Side-chain replacements in a minibinder against an alphaproteobacterial nuclease

The target is a nuclease from Alphaproteobacteria.

Target sequence: MMAATILCLVASVPDGTTILCSDKTSIRIAGLETGALVPKKARGVLAGLTMGKKVSCLPAGNEGPFIVAKCTLPDQRDLACTLIKAKAGVRSDVSWKRYGLKDC

Starting minibinder: QNRLVQFILGVVQYRFAEEGLDEVFEKAEDKVKEFFEKNAEKSAEELFEAAIEYMNKEFKGIKYFQKEEFRKDFKEGLFFLASQ

Computed backbone of the complex, before any changes:
């Protein structure tokens, strides 16, 4: 691993696949579908999991202004997998393959 | 106020999904909004206590809400958002 882990103190959740850190870093969660495929409850669930908490994110790439990252919750659960299991995220096969993500 | 509603709703929605109770979400959203309407004037400390009591009573089938870990994490999240 060459990239440094970002410790994100989550200040807001702009949408169901994005967390905004207190230092203004904008992180998109690797492996999830975006846009119209995002479940309506996704933003609320993501907010409940992450707001006010430190989330550990390993950068994997960039998409526009966003750092795309593999993130883990403070209890070490993978964030994308947790959202998918909670039916609050939809796996993107393209993103999963692109970033080399492991099966949940 | 909207951030706080989304925070509590997110906590509830996540735990309901883990318990396989997804169909309760729409009722939960209305109930959480009503809770905040009734508690709009409370301080952060008063709101935390009211929210803990509310969640334990309203969603008593979710035993996670009774755990000390939940209470601690929930307080940190709520106080962070109230300081925004």
């Amino acid at each position: 691993m060459m990239a440094a882990t970002i410790l994100c103190l989550v200040a807001s959740v702009p949408d169901g696949t994005t967390i905004l850190c207190s230092d203004k870093t904008s992180i998109r969660i690797a492996g999830l579908e975006t846009g119209a495929l995002v479940p309506k409850k996704a933003r609320g669930v993501l907010a409940g999991l992450t707001m006010g908490k430190k989330v550990s994110c390993l950068p994997a790439g960039n998409e526009g202004p966003f750092i795309v990252a593999k993130c883990t919750l403070p209890d070490q659960r993978d964030l994308a997998c947790t959202l998918i299991k909670a039916k609050a995220g939809v796996r993107s096969d393209v993103s999963w393959k692109r970033y080399g993500l492991k099966d949940c | 106020q909207n951030r706080l509603v989304q925070f509590i709703l997110g906590v509830v929605q996540y735990r309901f999904a883990e318990e396989g109770l997804d169909e309760v979400f729409e009722k939960a959203e209305d109930k959480v909004k009503e809770f905040f309407e009734k508690n709009a004037e409370k301080s952060a400390e008063e709101l935390f206590e009211a929210a803990i009591e509310y969640m334990n009573k309203e969603f008593k089938g979710i035993k996670y809400f009774q755990k000390e870990e939940f209470r601690k994490d929930f307080k940190e999240g709520l106080f962070f958002l109230a300081s925004q």

All structures and binding effects described here are predicted by computation, and none has been measured.

Round 1 makes the replacements R3M, Y14R and A17M in the binder's first helix and comes out far behind the starting design in the prediction. Originally, Y14 lies against target V45, L49 and T82 and hydrogen bonds to target R77, while R3 and A17 only graze the surface. An arginine at 14 might repel target R77, but the variant has no reliable placement in which to check this.

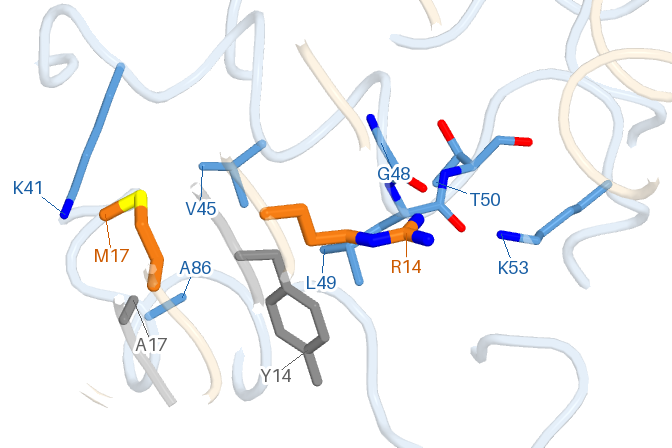
Y14R and A17M are overlaid on the earlier pose, with old side chains gray, new ones orange and target residues, including K41, V45 and L49, blue. The close-ups each come from a single predicted structure, whose polar contacts are dashed; a bond that most other predictions lack is treated as absent in the text.

Round 2 combines Y14Q with K27E and is predicted to stabilize the complex greatly. Glutamine gives up tyrosine's contacts with target R77 and T82 and settles along target V45, G48 and L49, while binder D22 now rests against its salt-bridge partner, target K41. Position 27 makes no lasting contact in either form. A slimmer side chain may suit this target helix, although Y14Q is not tested alone. This variant becomes the parent sequence.

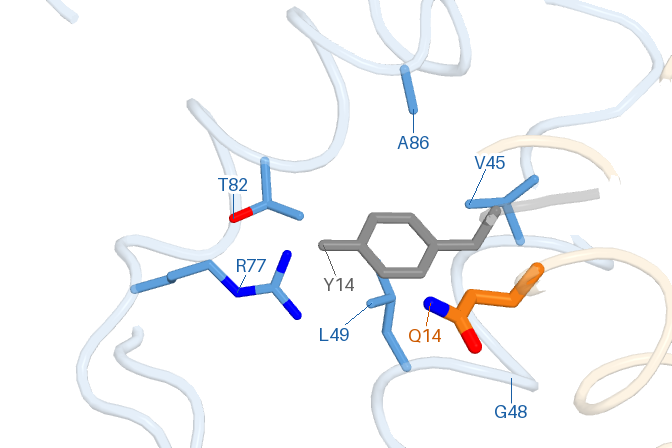
Y14Q is shown among target V45, G48, L49, R77 and T82.

Round 3 tries Q6K, E18I and F80T, which together underperform badly in silico. In the parent sequence, Q6 hydrogen bonds to the backbone of target V13, E18 pairs with target R77, and F80 covers target L9, S22 and G52. Several parts of the interface change at once and no dependable pose emerges, so the loss cannot be apportioned.

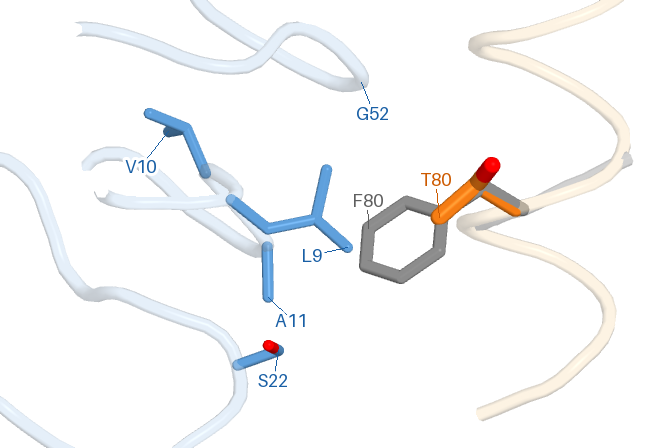
F80T is overlaid on the earlier pose near target L9, S22 and G52.

Round 4 introduces S43P and K60P and is predicted to be very harmful. Neither of these binder loop residues has a steady partner on the target beforehand, so contacts do not explain why the variant's placement becomes uncertain. Proline restricts the backbone and may distort the turns that arrange the helices.

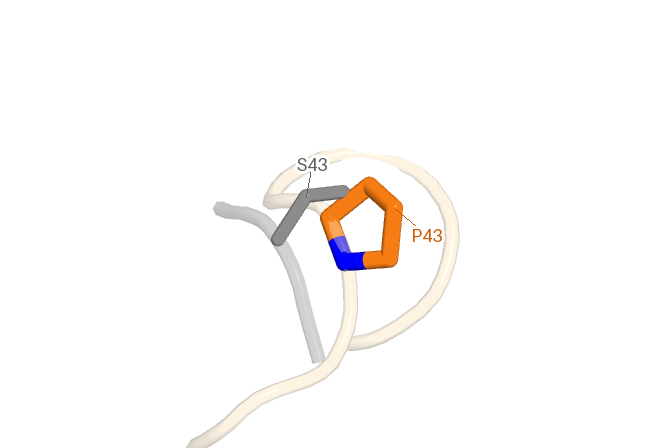
S43P is overlaid on the earlier pose, with no target residue near enough to draw.

Round 5, with G10A, E18A and L81M, is predicted to destabilize the complex severely. Binder G10 ordinarily skims target G44, A47 and G48, and L81 sits on target A11, M51 and G52. No convincing pose results. Crowding at 10, loss of the E18 salt bridge and a more flexible chain at 81 are all possible causes.

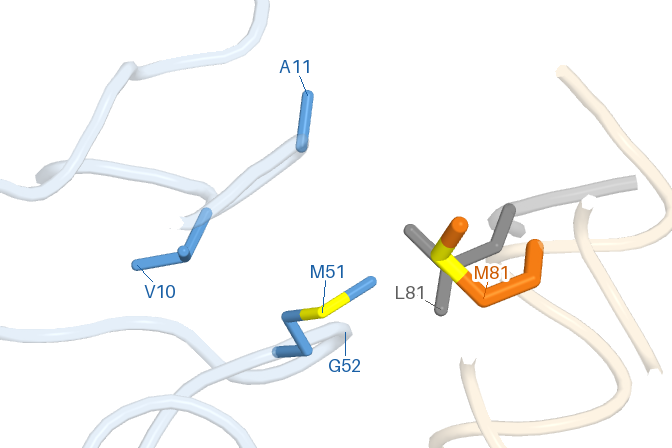
L81M appears beside target A11, M51 and G52.

Round 6 brings in Q6Y and L81Y and falls far behind in the prediction. Both original residues touch target M51, and Q6 also bonds to the target backbone at V13. Aromatic rings may be too bulky for this shared patch, though the variant cannot be positioned well enough to tell.

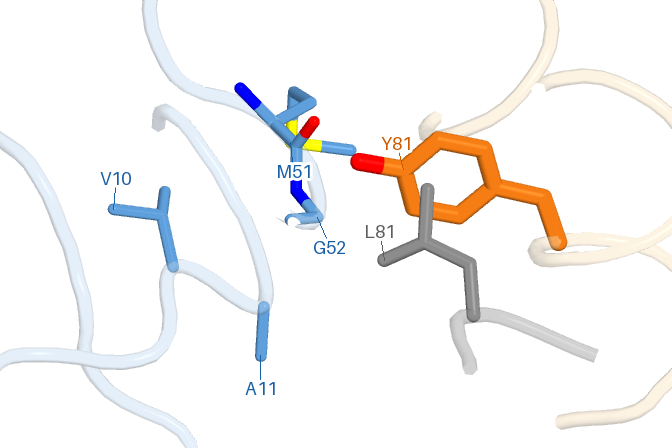
L81Y is drawn with target V10, A11, M51 and G52.

Round 7 pairs E18Y with V24E and outperforms the parent sequence in silico. The salt bridge from E18 to target R77 disappears, and tyrosine forms no steady contact in its place. Position 24, in the binder's second helix, has none before or after. The contacts do not explain the gain, but that salt bridge appears dispensable. Both replacements are carried forward.

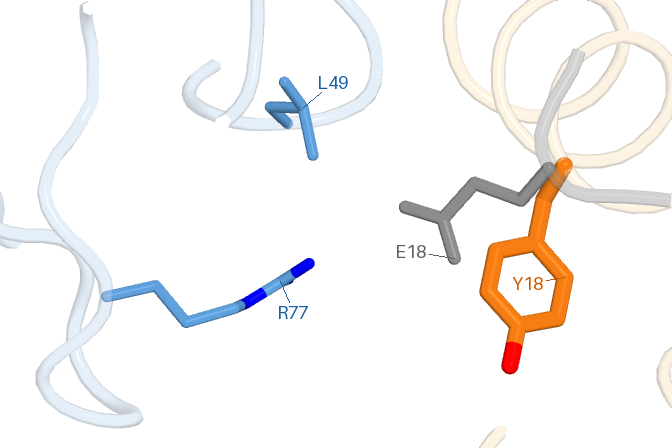
E18Y is shown with target L49 and R77.

Round 8 tests F7R, G77E and F80Y, a set predicted to be strongly destabilizing. Where F7 lay on target M51, arginine hydrogen bonds to the backbone of target G48 and M51 and approaches the like-charged target K53. The ring at 80 moves from target L9 and G52 to K53, and binder E77 finds no partner. The binder shifts, bringing R3 onto target L9 and G52 but pulling Q6 off target V13 and M51. The new bonds apparently do not repay what is displaced.

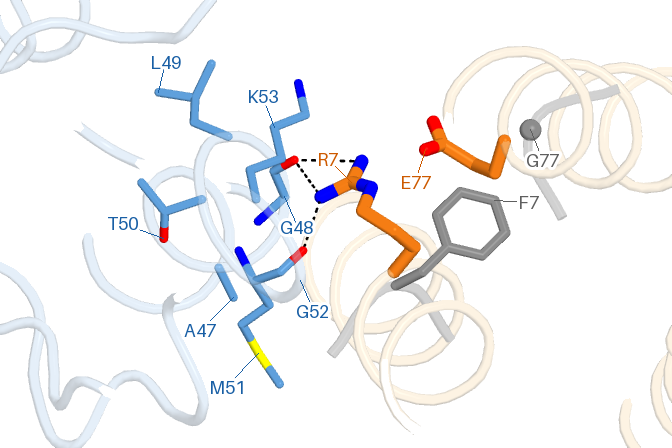
F7R and G77E appear near target G48, M51 and K53, with the old binder overlaid on the new pose.

Round 9 makes A17L and E19A and underperforms by a wide margin in silico. Binder A17 lightly touches target K41 and V45, whereas E19 has no lasting contact. Leucine may need more room than position 17 offers, but without a trustworthy pose this remains a guess.

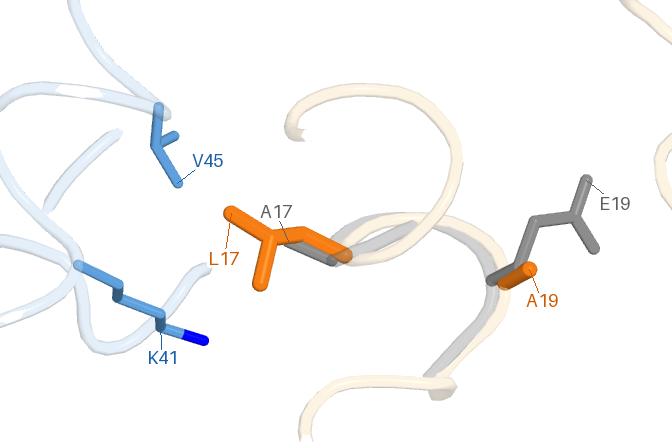
A17L and E19A are overlaid on the earlier pose beside target K41 and V45.

In round 10, G10L, F80L and Q84H are predicted to be highly harmful. The set puts a branched chain where glycine faces target G44, A47 and G48, removes the aromatic ring from target L9 and G52, and alters a terminal residue that brushes target S22. The binding mode is unresolved, and either crowding or lost packing could be responsible.

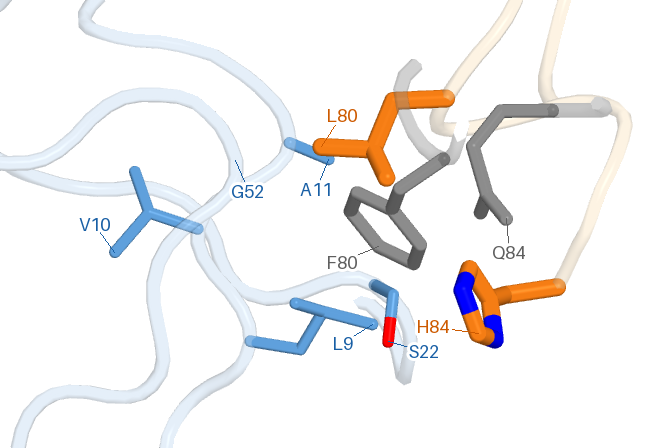
F80L and Q84H are shown near target L9, S22 and G52.

Round 11 combines R3L and F7W and comes out far behind in the prediction. In the parent sequence, R3 just reaches target A11 and M51, and F7 rests on that same methionine. The variant has no reliable pose, suggesting that extra nonpolar bulk is not enough to improve this patch.

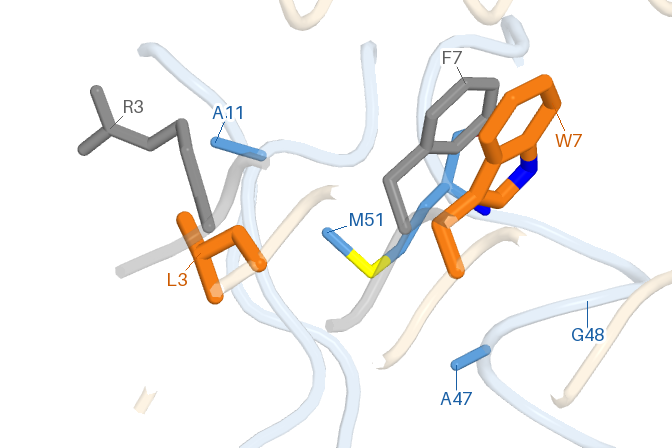
F7W and R3L appear with target A11, G48 and M51.

Round 12 tries G10S and A17F and is predicted to destabilize the complex sharply. Both replacements enlarge small binder residues that skim the target helix between K41 and G48. No clear placement emerges, and the added volume may be holding the two helices apart.

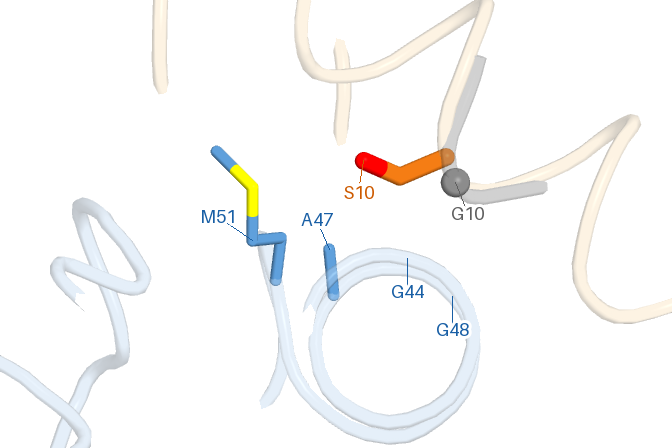
G10S is overlaid on the earlier pose opposite target G44, A47 and G48.

Round 13 introduces V11T, E19A and G77R and comes out ahead in the prediction. Binder G77 only grazed target G52, but arginine reaches from the fourth helix to hydrogen bond with the backbone of target G48 and M51 and lie along G52 and K53. Backbone carbonyls near a helix end suit arginine, which may offset the nearby positive charge of target K53. T11 brushes target G48 as valine did, and position 19 stays out of contact.

Elsewhere, binder Q13 meets target K41, and Y18 now touches target A86 and hydrogen bonds to the target's own R77, while Q14 leaves target V45. G77R is the most visible change, but its contribution is not isolated. All three replacements enter the parent sequence.

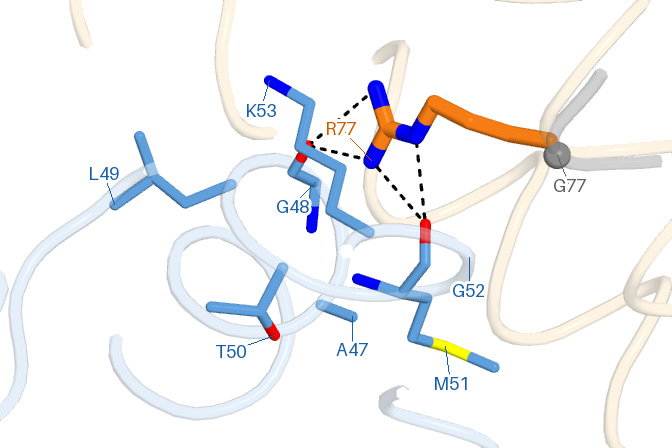
G77R is shown with target G48, M51, G52 and K53.

Round 14, with Q13L and E26D, underperforms heavily in silico. Leucine trades glutamine's contacts with target K41 and G44 for A47, and position 26 remains unengaged. As in round 8, the binder shifts so that R3 meets target L9 and G52 while Q6 loses its bond to target V13. F7 also leaves target M51. The repetition suggests that this shift is unfavorable.

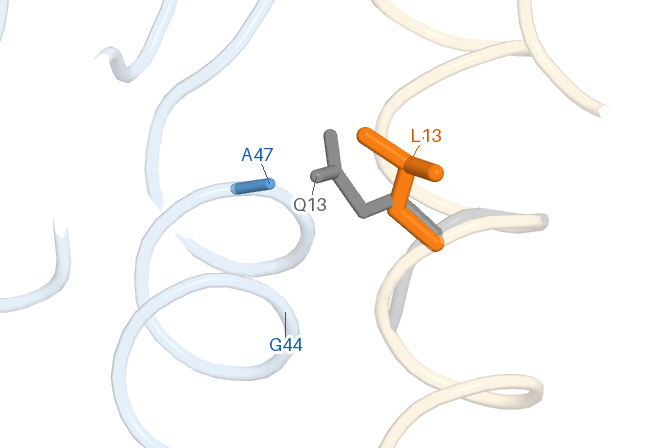
Q13L appears near target G44 and A47, with the old binder overlaid on the new pose.

Round 15 makes G10W and R77Y in the binder and is predicted to be very harmful. Tryptophan puts the largest side chain where there was none, and tyrosine is unlikely to reproduce arginine's bonds to the backbone of target G48 and M51. Either could explain why no credible pose is found.

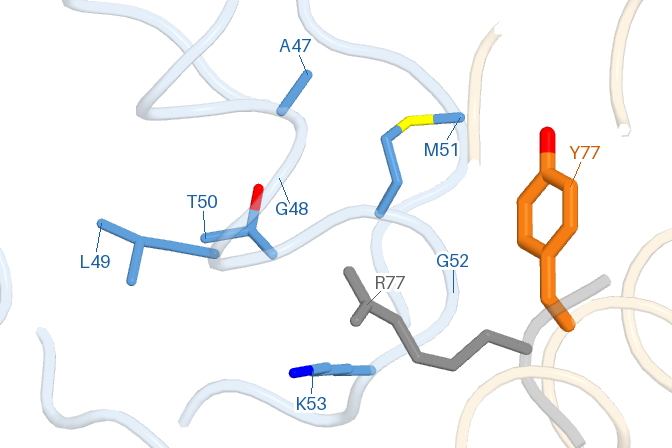
Binder R77Y is drawn beside target G48, M51, G52 and K53.

Round 16 tests R3P, E27K and A44P and is predicted to be harmless, finishing about level with the parent sequence, which is retained. Proline at 3 grazes target A11 and M51 as arginine did, and binder positions 27 and 44 stay off the interface. Q14 regains target V45 while Y18 loses its bond to target R77. Reversing K27E at no evident cost points to Y14Q as the main contributor in round 2.

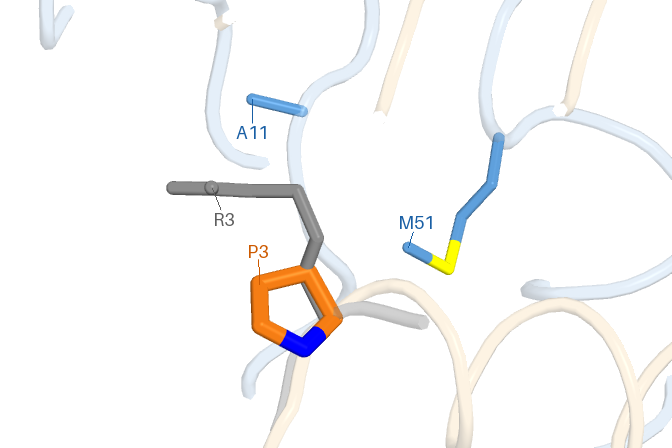
R3P is shown next to target A11 and M51.

Round 17 pairs R3L with D22H and lands far behind in the prediction. Histidine removes the negative charge with which binder D22 pairs with target K41, and the variant cannot be placed reliably. The lost salt bridge is a plausible cause, but R3L, at the fringe near target A11 and M51, also features in round 11 and may contribute.

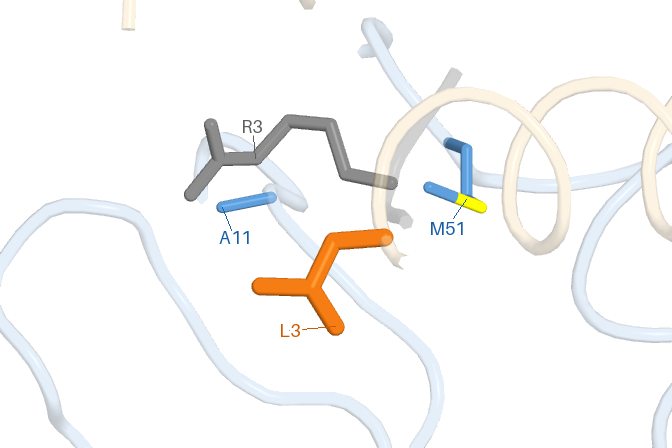
R3L is overlaid on the earlier pose near target A11 and M51.

In round 18, G10S, Q13E and G61I are predicted to destabilize the complex greatly. Serine presses against target A47, while glutamate keeps target G44 but loses K41 despite its complementary charge. Binder Q6 no longer packs against target V13, though Q14 regains target V45. Loop position 61 makes no target contact, so any cost there probably comes from losing glycine's flexibility.

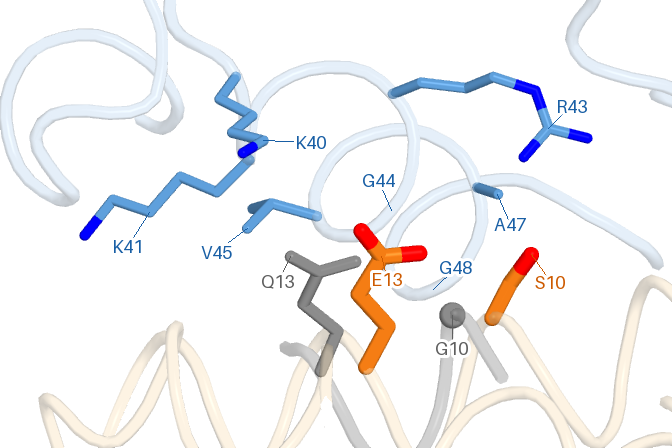
Q13E and G10S appear along target K41, G44, A47 and G48.

Round 19 combines Q13G and D22E and underperforms severely in silico. Glycine gives up the contacts with target K41 and G44, and binder Y18 loses target R77 and A86. E22 preserves the salt bridge to target K41, so suspicion falls more on glycine, which can also loosen a helix, although the longer acid is not cleared.

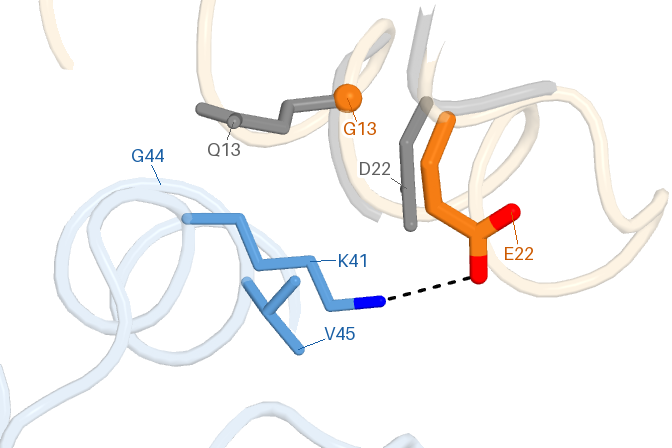
D22E and Q13G are shown with target K41, G44 and V45.

The best design is the parent sequence from round 13, which comes out far ahead of the start in the prediction and has a confidently modelled interface. It carries V11T, Y14Q, E18Y, E19A, V24E, K27E and G77R.

Final sequence: QNRLVQFILGTVQQRFAYAGLDEEFEEAEDKVKEFFEKNAEKSAEELFEAAIEYMNKEFKGIKYFQKEEFRKDFKERLFFLASQ

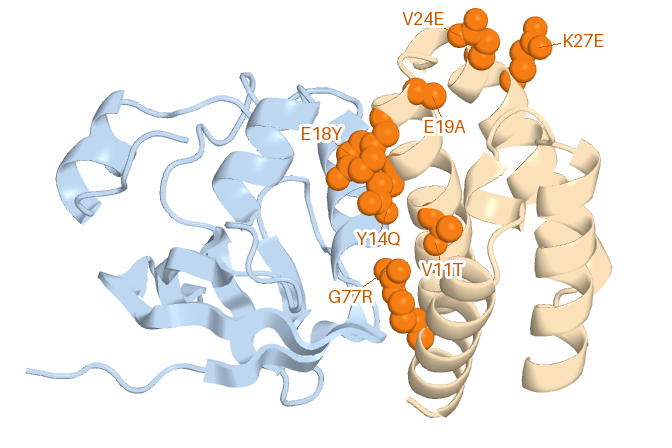
The final complex is shown with the target pale blue, the binder pale orange and side chains that differ from the start as orange spheres.

The predictions favor a first helix lying close along the target from K41 to M51, with glutamine at 6 to bond with the target V13 backbone, phenylalanine at 7 on target M51, and glutamines at 13 and 14 against target K41, G44, G48 and L49. Further along, binder Y18 meets target R77 and A86, and an acid at 22 pairs with target K41. From the fourth helix, the favored design offers arginine at 77 to the backbone of target G48 and M51, with nonpolar F80 and L81 covering target L9, A11, M51 and G52.

The predictions also favor keeping binder G10 and A17 small, since every variant enlarging either falls far behind. They argue against added bulk at binder positions 6, 7 and 81, replacing Q13 or F80, putting prolines at both 43 and 60, and shifts that pull Q6 from the target backbone. Because every round changes several residues, each of these preferences is an inference from combinations.